The target is a DHFR domain-containing protein.

Target sequence: MIAAITLDGFIARSSKDKMEWSLDQHLFKQQTTNHTVFVGSTTAKLLNSLLPNRNLVVVNRNSNPKTLLSSVEEGVCFVAGGARTNLLFFEEITDMFLTPHPLFFKKGLSLFHGGPKKIETKLNKRLRVDSVKDLYQYQYTVK

Starting minibinder sequence: MLYFFLQLLEGMDEKQTEQLFADIINQGVKSYKMTLEEILKKFEEFVKENGDPKVAKKNIRIFKKVLKKKKKSQ

Co-folded model of the target and the binder:
């Protein structure tokens, strides 16, 4: 999966958030180029005209993650939100590419929709995204 | 309380945690024009409200350590 995240674990202020607070949109576009990207309908509407050169697949609550993943021939595909779509794919996520932002929304859309799920991770890589902004993506493997 | 960010910290050693906090502080100052005091206040509030008291105390200590290094380098 890939996400911009606040320190208190939110990916958006609301379903209407235009994501102007995020600093990693260029990295997101670069990393997902030539890959399959799974998104929910709300996220798809936000991203539809901005993401050429990738296979954007819109999913819903009735989609089967294992079936969708079995049709992907490349080795890497992304789940790029929102919170319900991230939860839909939860059992299939092997890696999390997270760009932390120094913000605290206190309320909003969480990385995974509403479940009390424990997740065990190990930090694999700290990737420099932009040396001018001192922006780093933290890449975790899921155990 | 189960907060995702606090779970990420459990999979990181203290040196990795210091680096993450340094990146966050630098980004807050550079891109969001936050003061070091503002960043610390918000971080303390978050971990005290959402974490085990022992985990909160540890993370606040590490965060303050990184802040002190940042102040000295200015």
């Amino acid at each position: 999966m890939i996400a911009a995240i606040t320190l208190d674990g939110f990916i958006a202020r609301s379903s209407k958030d235009k994501m102007e607070w995020s600093l990693d949109q260029h990295l997101f576009k670069q990393q997902t180029t030539n890959h399959t990207v799974f998104v929910g309908s709300t996220t798809a509407k936000l991203l539809n005209s901005l993401l050429p050169n990738r296979n954007l697949v819109v999913v819903n609550r009735n989609s089967n993650p294992k079936t969708l993943l079995s049709s992907v021939e490349e080795g890497v595909c992304f789940v790029a939100g929102g919170a319900r779509t991230n939860l839909l794919f939860f059992e299939e996520i092997t890696d999390m590419f997270l760009t932390p932002h120094p913000l605290f929304f206190k309320k909003g859309l969480s990385l995974f929709h509403g479940g009390p799920k424990k997740i065990e991770t190990k930090l694999n890589k700290r990737l420099r995204v932009d040396s001018v902004k001192d922006l780093y993506q933290y890449q975790y493997t899921v155990k | 309380m189960l907060y995702f960010f606090l779970q990420l910290l459990e999979g990181m050693d203290e040196k990795q945690t210091e680096q993450l906090f340094a990146d966050i502080i630098n980004q807050g100052v550079k891109s969001y024009k936050m003061t070091l005091e503002e960043i610390l206040k918000k971080f303390e509030e978050f971990v005290k409200e959402n974490g085990d008291p022992k985990v909160a105390k540890k993370n606040i200590r590490i965060f303050k350590k990184v802040l002190k290094k940042k102040k000295k380098s200015q």

All structures and binding effects described here are computed predictions, not measurements.

Are the binder edits Tyr3 to Asn and Phe4 to Ile likely to strengthen binding? Yes, the prediction improves. Tyr3 only grazes the target's Asp8, whereas Asn3 hydrogen bonds to its backbone. Ile4 gives up a broad hydrophobic patch, including target Met96, Leu98 and Phe112, and rests against Gly9. The new bond may outweigh that loss, but neither edit is tested alone. This design becomes the template, the best so far, on which the next edits are made.

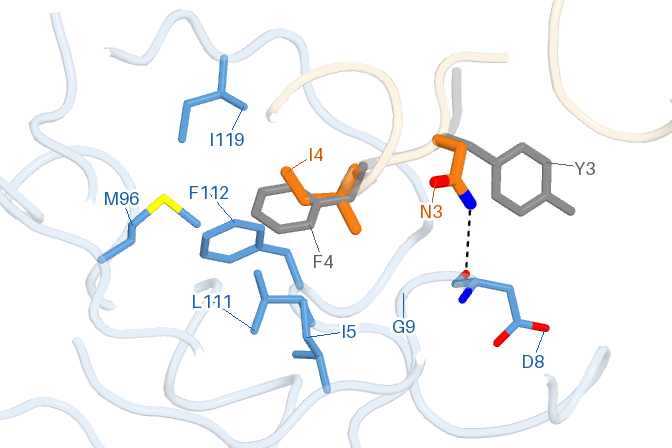
Tyr3 to Asn and Phe4 to Ile, with old side chains gray, new ones orange, and target residues including Asp8, Gly9 and Phe112 blue. Only one of the repeated predictions is pictured each time, with dashes for its possible hydrogen bonds; the text goes by what most predictions agree on, which may be fewer bonds.

Tighter or looser binding after Asn3 to Asp, Phe5 to Met and Leu8 to Tyr? Looser, as modelled, so the template stays. Asp3 loses the bond to target Asp8, perhaps because like charges repel. Met5 keeps the contact with target Leu7, while Tyr8 leaves target Thr121 and Tyr140 for Leu111.

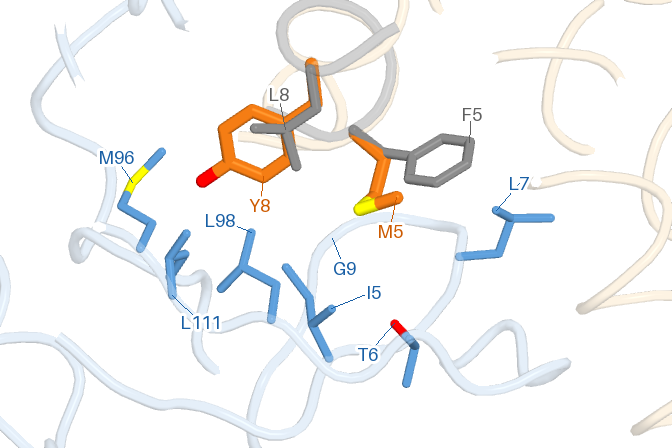
Leu8 to Tyr and Phe5 to Met near target Leu7, Leu98 and Leu111.

True or false: Tyr32 to Ile with Lys42 to Ser changes binding very little. False; predicted binding deteriorates, and both edits are dropped. On the binder's second helix, Tyr32 hydrogen bonds to the backbone of target Trp21 and lies against Leu23, Pro102 and Leu103. Isoleucine has no hydroxyl and hardly reaches that surface. Ser42 still meets target Phe104, so the lost tyrosine seems the likelier cause.

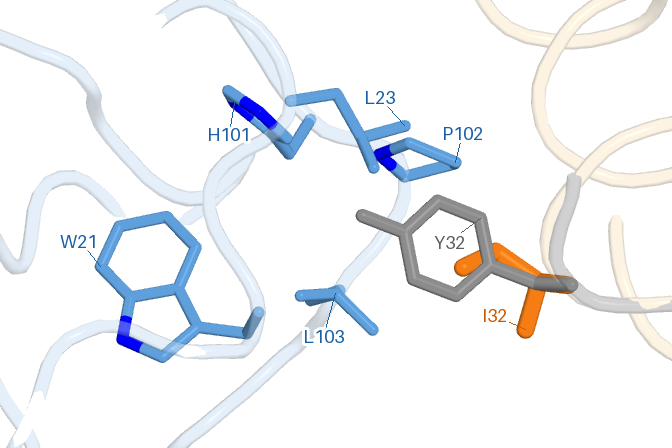
Tyr32 to Ile beside target Trp21, Leu23, Pro102 and Leu103.

Should we prioritize Leu20 to Trp? No, leave it out; predicted binding falls sharply. Leu20, on the second helix, sits against target Pro100 and Tyr138. Tryptophan also reaches target Leu7 and Tyr140, but the backbone hydrogen bond to Tyr138 disappears, and the binder's Ile4 and Phe43 lose contacts. The large double ring may push the binder out of position.

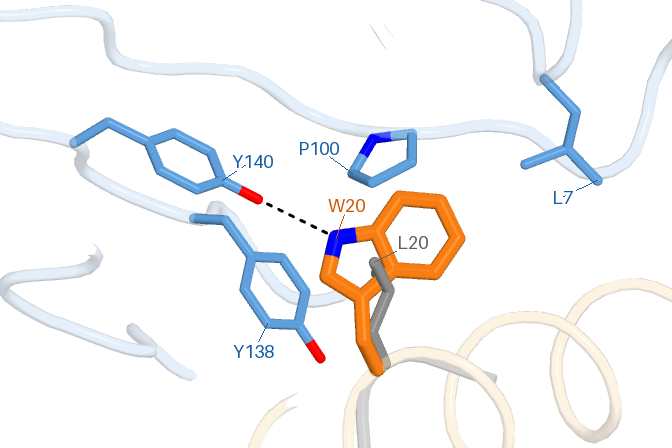
Leu20 to Trp among target Leu7, Pro100, Tyr138 and Tyr140.

If the template acquires Met1 to Arg, which way does binding move? Probably nowhere; the prediction stays flat, and the edit is not kept. The terminal methionine only brushes target Pro116, and arginine finds no lasting partner.

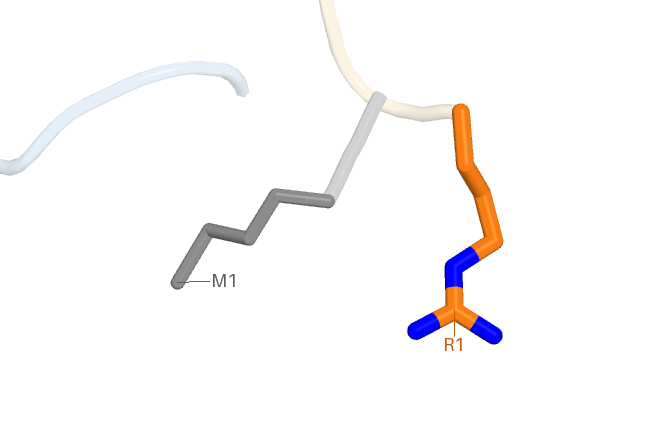
Met1 to Arg, with the old binder laid onto the new pose.

Would you expect Leu20 to Tyr, Asp23 to Val and Lys30 to Arg to help the binder engage? No, they are predicted to hinder it badly, and the template stands. The complex is too uncertain for its new contacts to be read. Valine cannot replace the salt bridge from Asp23 to target Arg126 or its hydrogen bond to Tyr138, which may contribute, but this step cannot separate the edits.

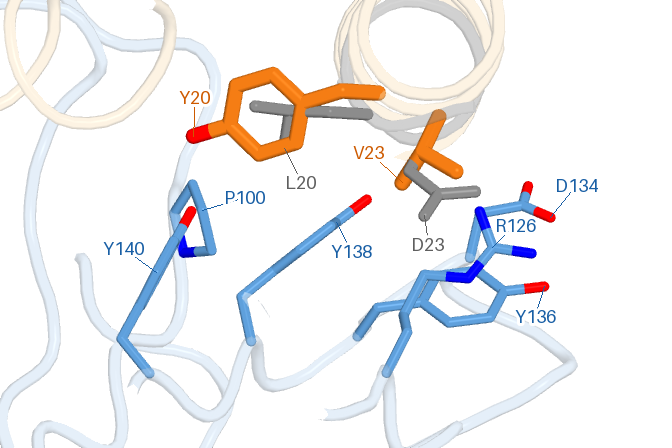
Asp23 to Val and Leu20 to Tyr near target Pro100, Arg126 and Tyr138.

Is Val47 to Ala likely to strengthen binding? No, it is predicted to be neutral, and valine stays. Neither side chain at this third-helix position makes steady contact with the target, which probably explains the indifference.

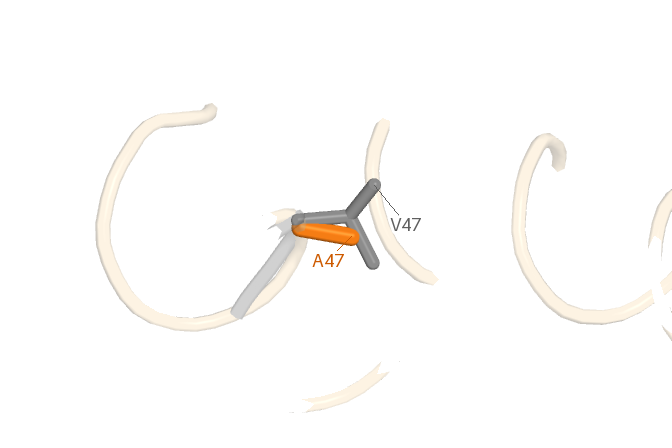
Val47 to Ala, with no target residue close enough to draw.

Tighter or looser after Gln7 to Val and Leu8 to Phe? Looser, by prediction, so neither is kept. On the first helix, Gln7 hydrogen bonds to the backbone of target Lys117 and Ile119; valine still touches Ile119 but cannot make those bonds. Phe8 adds contacts with target Met96 and Leu111, yet the extra packing apparently fails to compensate, and may itself crowd the site.

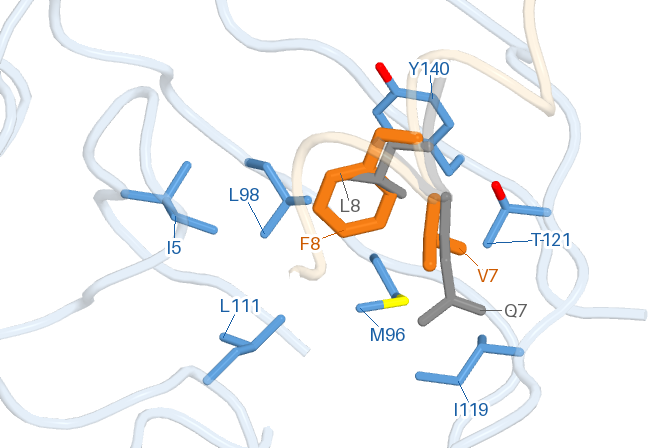
Gln7 to Val and Leu8 to Phe near target Met96, Leu111 and Ile119.

True or false: Phe5 to Met on its own changes binding very little. False; computed binding improves, and Met5 joins the template. Where the ring meets target Leu7, methionine reaches both Leu7 and Ile5, perhaps because a flexible chain follows this hydrophobic surface better. The earlier setback involving Met5 therefore probably comes from its companions, Asp3 or Tyr8.

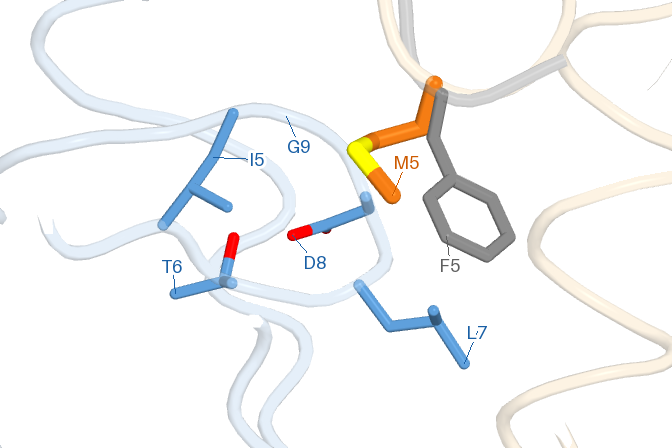
Phe5 to Met beside target Ile5, Thr6 and Leu7.

Should we prioritize Gln27 to Ala, Ser31 to Glu and Ile39 to Leu? Yes; predicted binding rises, and all three enter the template. Ser31 scarcely reaches the target, whereas Glu31 lies against its Leu23 and Lys133 and hydrogen bonds to the backbone of Asp134. Ala27 keeps target Pro102 but releases Leu23, and position 39 stays marginal. Glutamate's longer reach is a plausible explanation, though no variant isolates it.

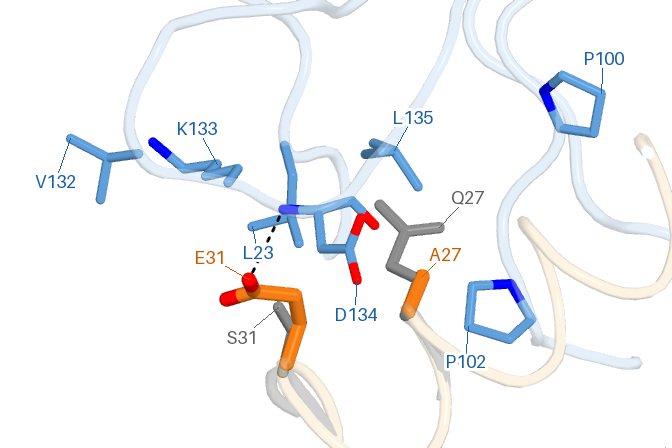
Gln27 to Ala and Ser31 to Glu near target Leu23, Pro102, Lys133 and Asp134.

Suppose the template acquires Ala27 to Tyr and Tyr32 to Trp: where does binding go? Downward, the prediction says, so both are set aside. Tyr27 spreads beyond target Pro102 onto Leu23, Val132, Asp134 and Leu135. Trp32, however, loses the backbone bond to target Trp21 and the contacts with Leu23 and Pro102. Tyrosine's particular fit at 32 may matter more than added surface.

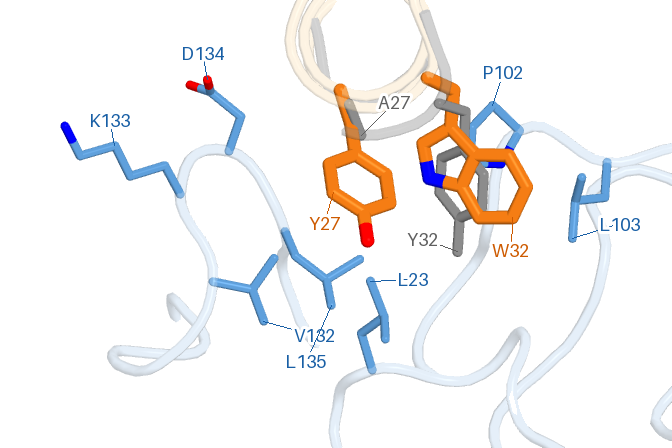
Ala27 to Tyr and Tyr32 to Trp near target Leu23, Pro102 and Leu135.

Would you expect Gln19 to Ala, Leu20 to Glu and Tyr32 to His to help? No, modelled engagement is far poorer, and the template is unchanged. Ala19 loses target Arg126, and His32 loses target Trp21 and Leu23. Glu20 hydrogen bonds to target Tyr140 but places a charge where leucine offers a nonpolar surface, which is probably costly. Any of these could contribute.

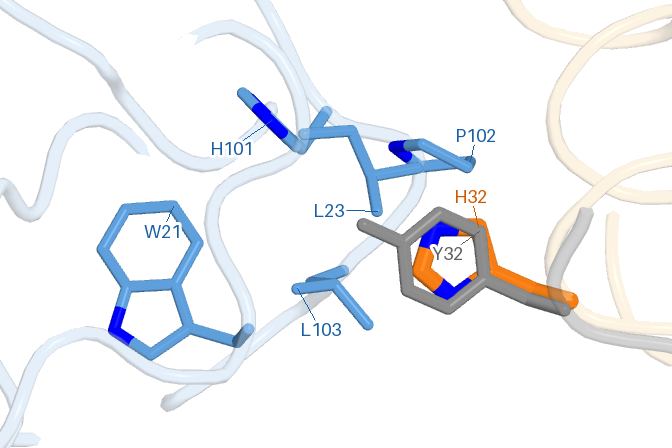
Tyr32 to His beside target Trp21, Leu23, Pro102 and Leu103.

Are Asn3 to Gln, Gln16 to Lys and Met34 to Ile likely to strengthen binding? No, the prediction is about level, and none is adopted. Gln3 preserves the amide and its bond to target Asp8, and Lys16 still leans on target Leu123. Ile34 touches target Pro102 more lightly than methionine does, with no evident net cost.

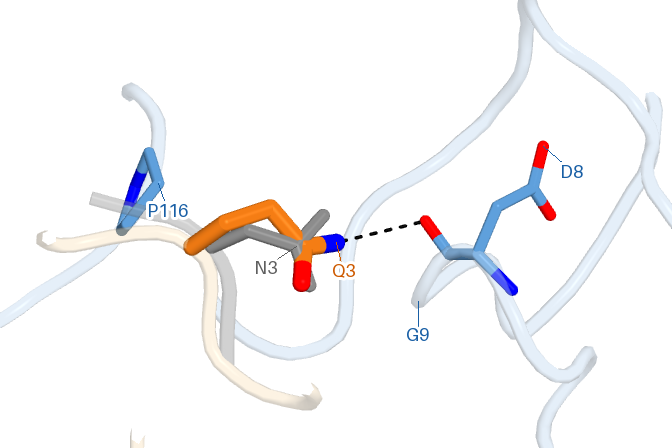
Asn3 to Gln near target Asp8, Gly9 and Pro116.

Tighter or looser after Leu2 to Asp, Leu8 to Trp and Leu20 to Phe? Looser, as computed, so the template holds. Asp2 still meets target Pro116, and Phe20 adds target Leu7 and Pro100. Trp8 trades target Thr121 for Leu98, while the binder's Met12 and Gln16 both lose target Leu123. Added bulk may lift this stretch of the binder off the target's strands.

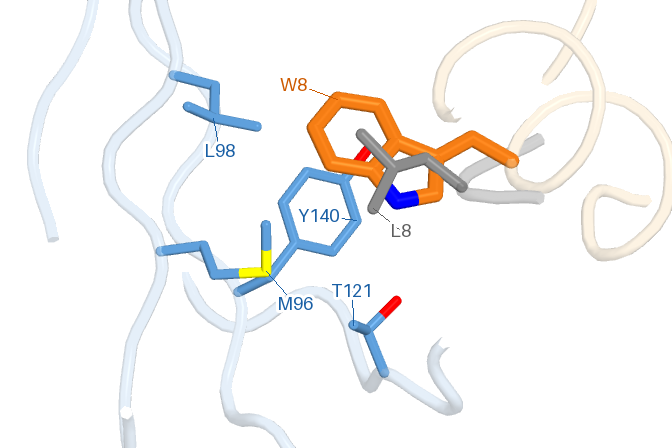
Leu8 to Trp among target Met96, Leu98, Thr121 and Tyr140.

True or false: Met12 to Gly, Leu20 to Ala and Asp23 to Glu change binding very little. False; predicted binding deteriorates greatly, and the edits are discarded. Gly12 has no side chain to cover target Leu123 and Tyr140. Ala20 still touches target Tyr138 but loses its backbone bond to it. Glu23 retains the salt bridge to target Arg126, so the two shortened side chains are the stronger suspects.

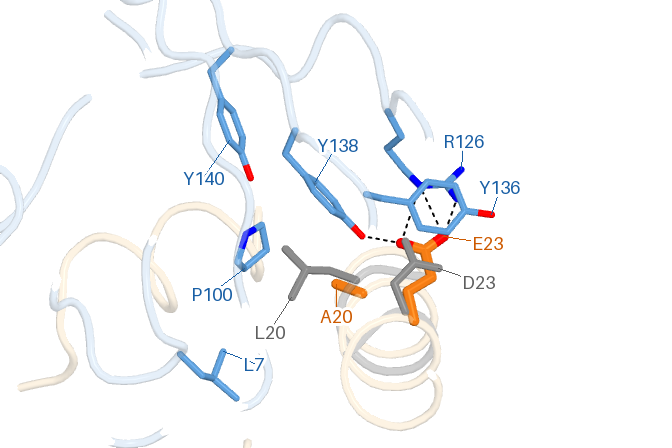
Asp23 to Glu and Leu20 to Ala near target Arg126, Tyr136 and Tyr138.

Should we prioritize Leu20 to Phe alone? There is no particular reason to; predicted binding is about the same, and leucine stays. Phenylalanine adds contacts with target Leu7 and Pro100 and, unlike tryptophan, preserves the backbone bond to Tyr138. A plain ring seems tolerated, which points to Asp2 or Trp8 as the trouble in the earlier step containing Phe20.

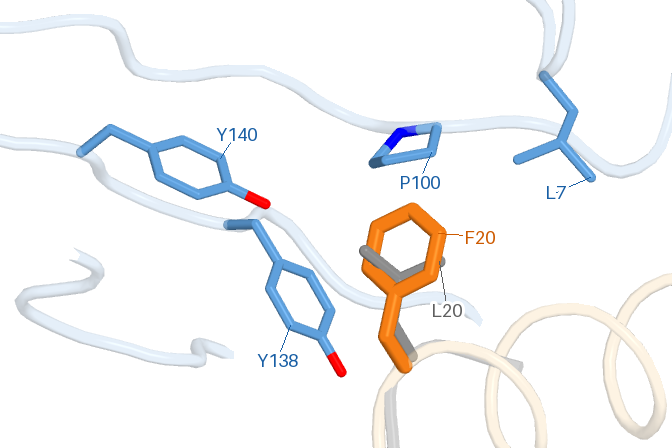
Leu20 to Phe among target Leu7, Pro100, Tyr138 and Tyr140.

The best design overall carries Tyr3 to Asn, Phe4 to Ile, Phe5 to Met, Gln27 to Ala, Ser31 to Glu and Ile39 to Leu. It is predicted to bind far better than the start, with a confidently modelled interface.

Final sequence: MLNIMLQLLEGMDEKQTEQLFADIINAGVKEYKMTLEELLKKFEEFVKENGDPKVAKKNIRIFKKVLKKKKKSQ

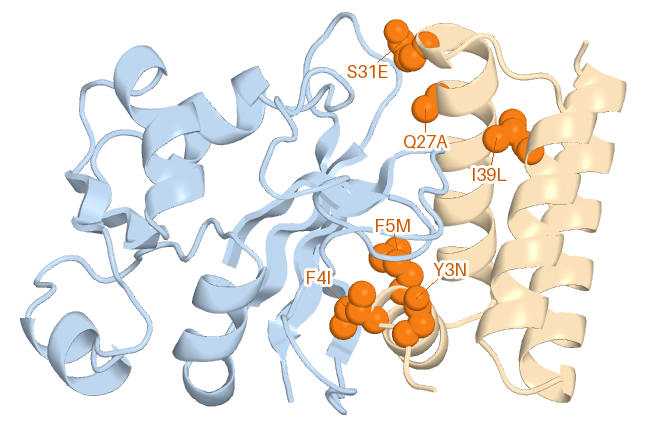
The final complex, with the target pale blue, the binder pale orange, and side chains that differ from the start as orange spheres.

What, then, does this target want? Near the binder's beginning, the predictions favor amide side chains at 3 and 7 that bond to the target's backbone, and methionine at 5 against target Ile5 and Leu7, the only gain traced to a single edit. They also favor keeping the nonpolar Leu8 and Met12 over target Tyr140.

Along the second helix, they favor leucine or phenylalanine at 20 against target Tyr138, an acid at 23 facing target Arg126, alanine at 27 together with glutamate at 31, and tyrosine at 32 reaching the backbone of target Trp21. The binder's Phe43 and Phe46 cover target Phe104, though no step tests them.

The predictions argue most directly against tryptophan at 20. Less certainly, because these edits come in groups, they disfavor aromatic rings at 8, small or polar residues at 20, glycine at 12, and losing the hydrogen bonds at 3, 7, 23 or 32.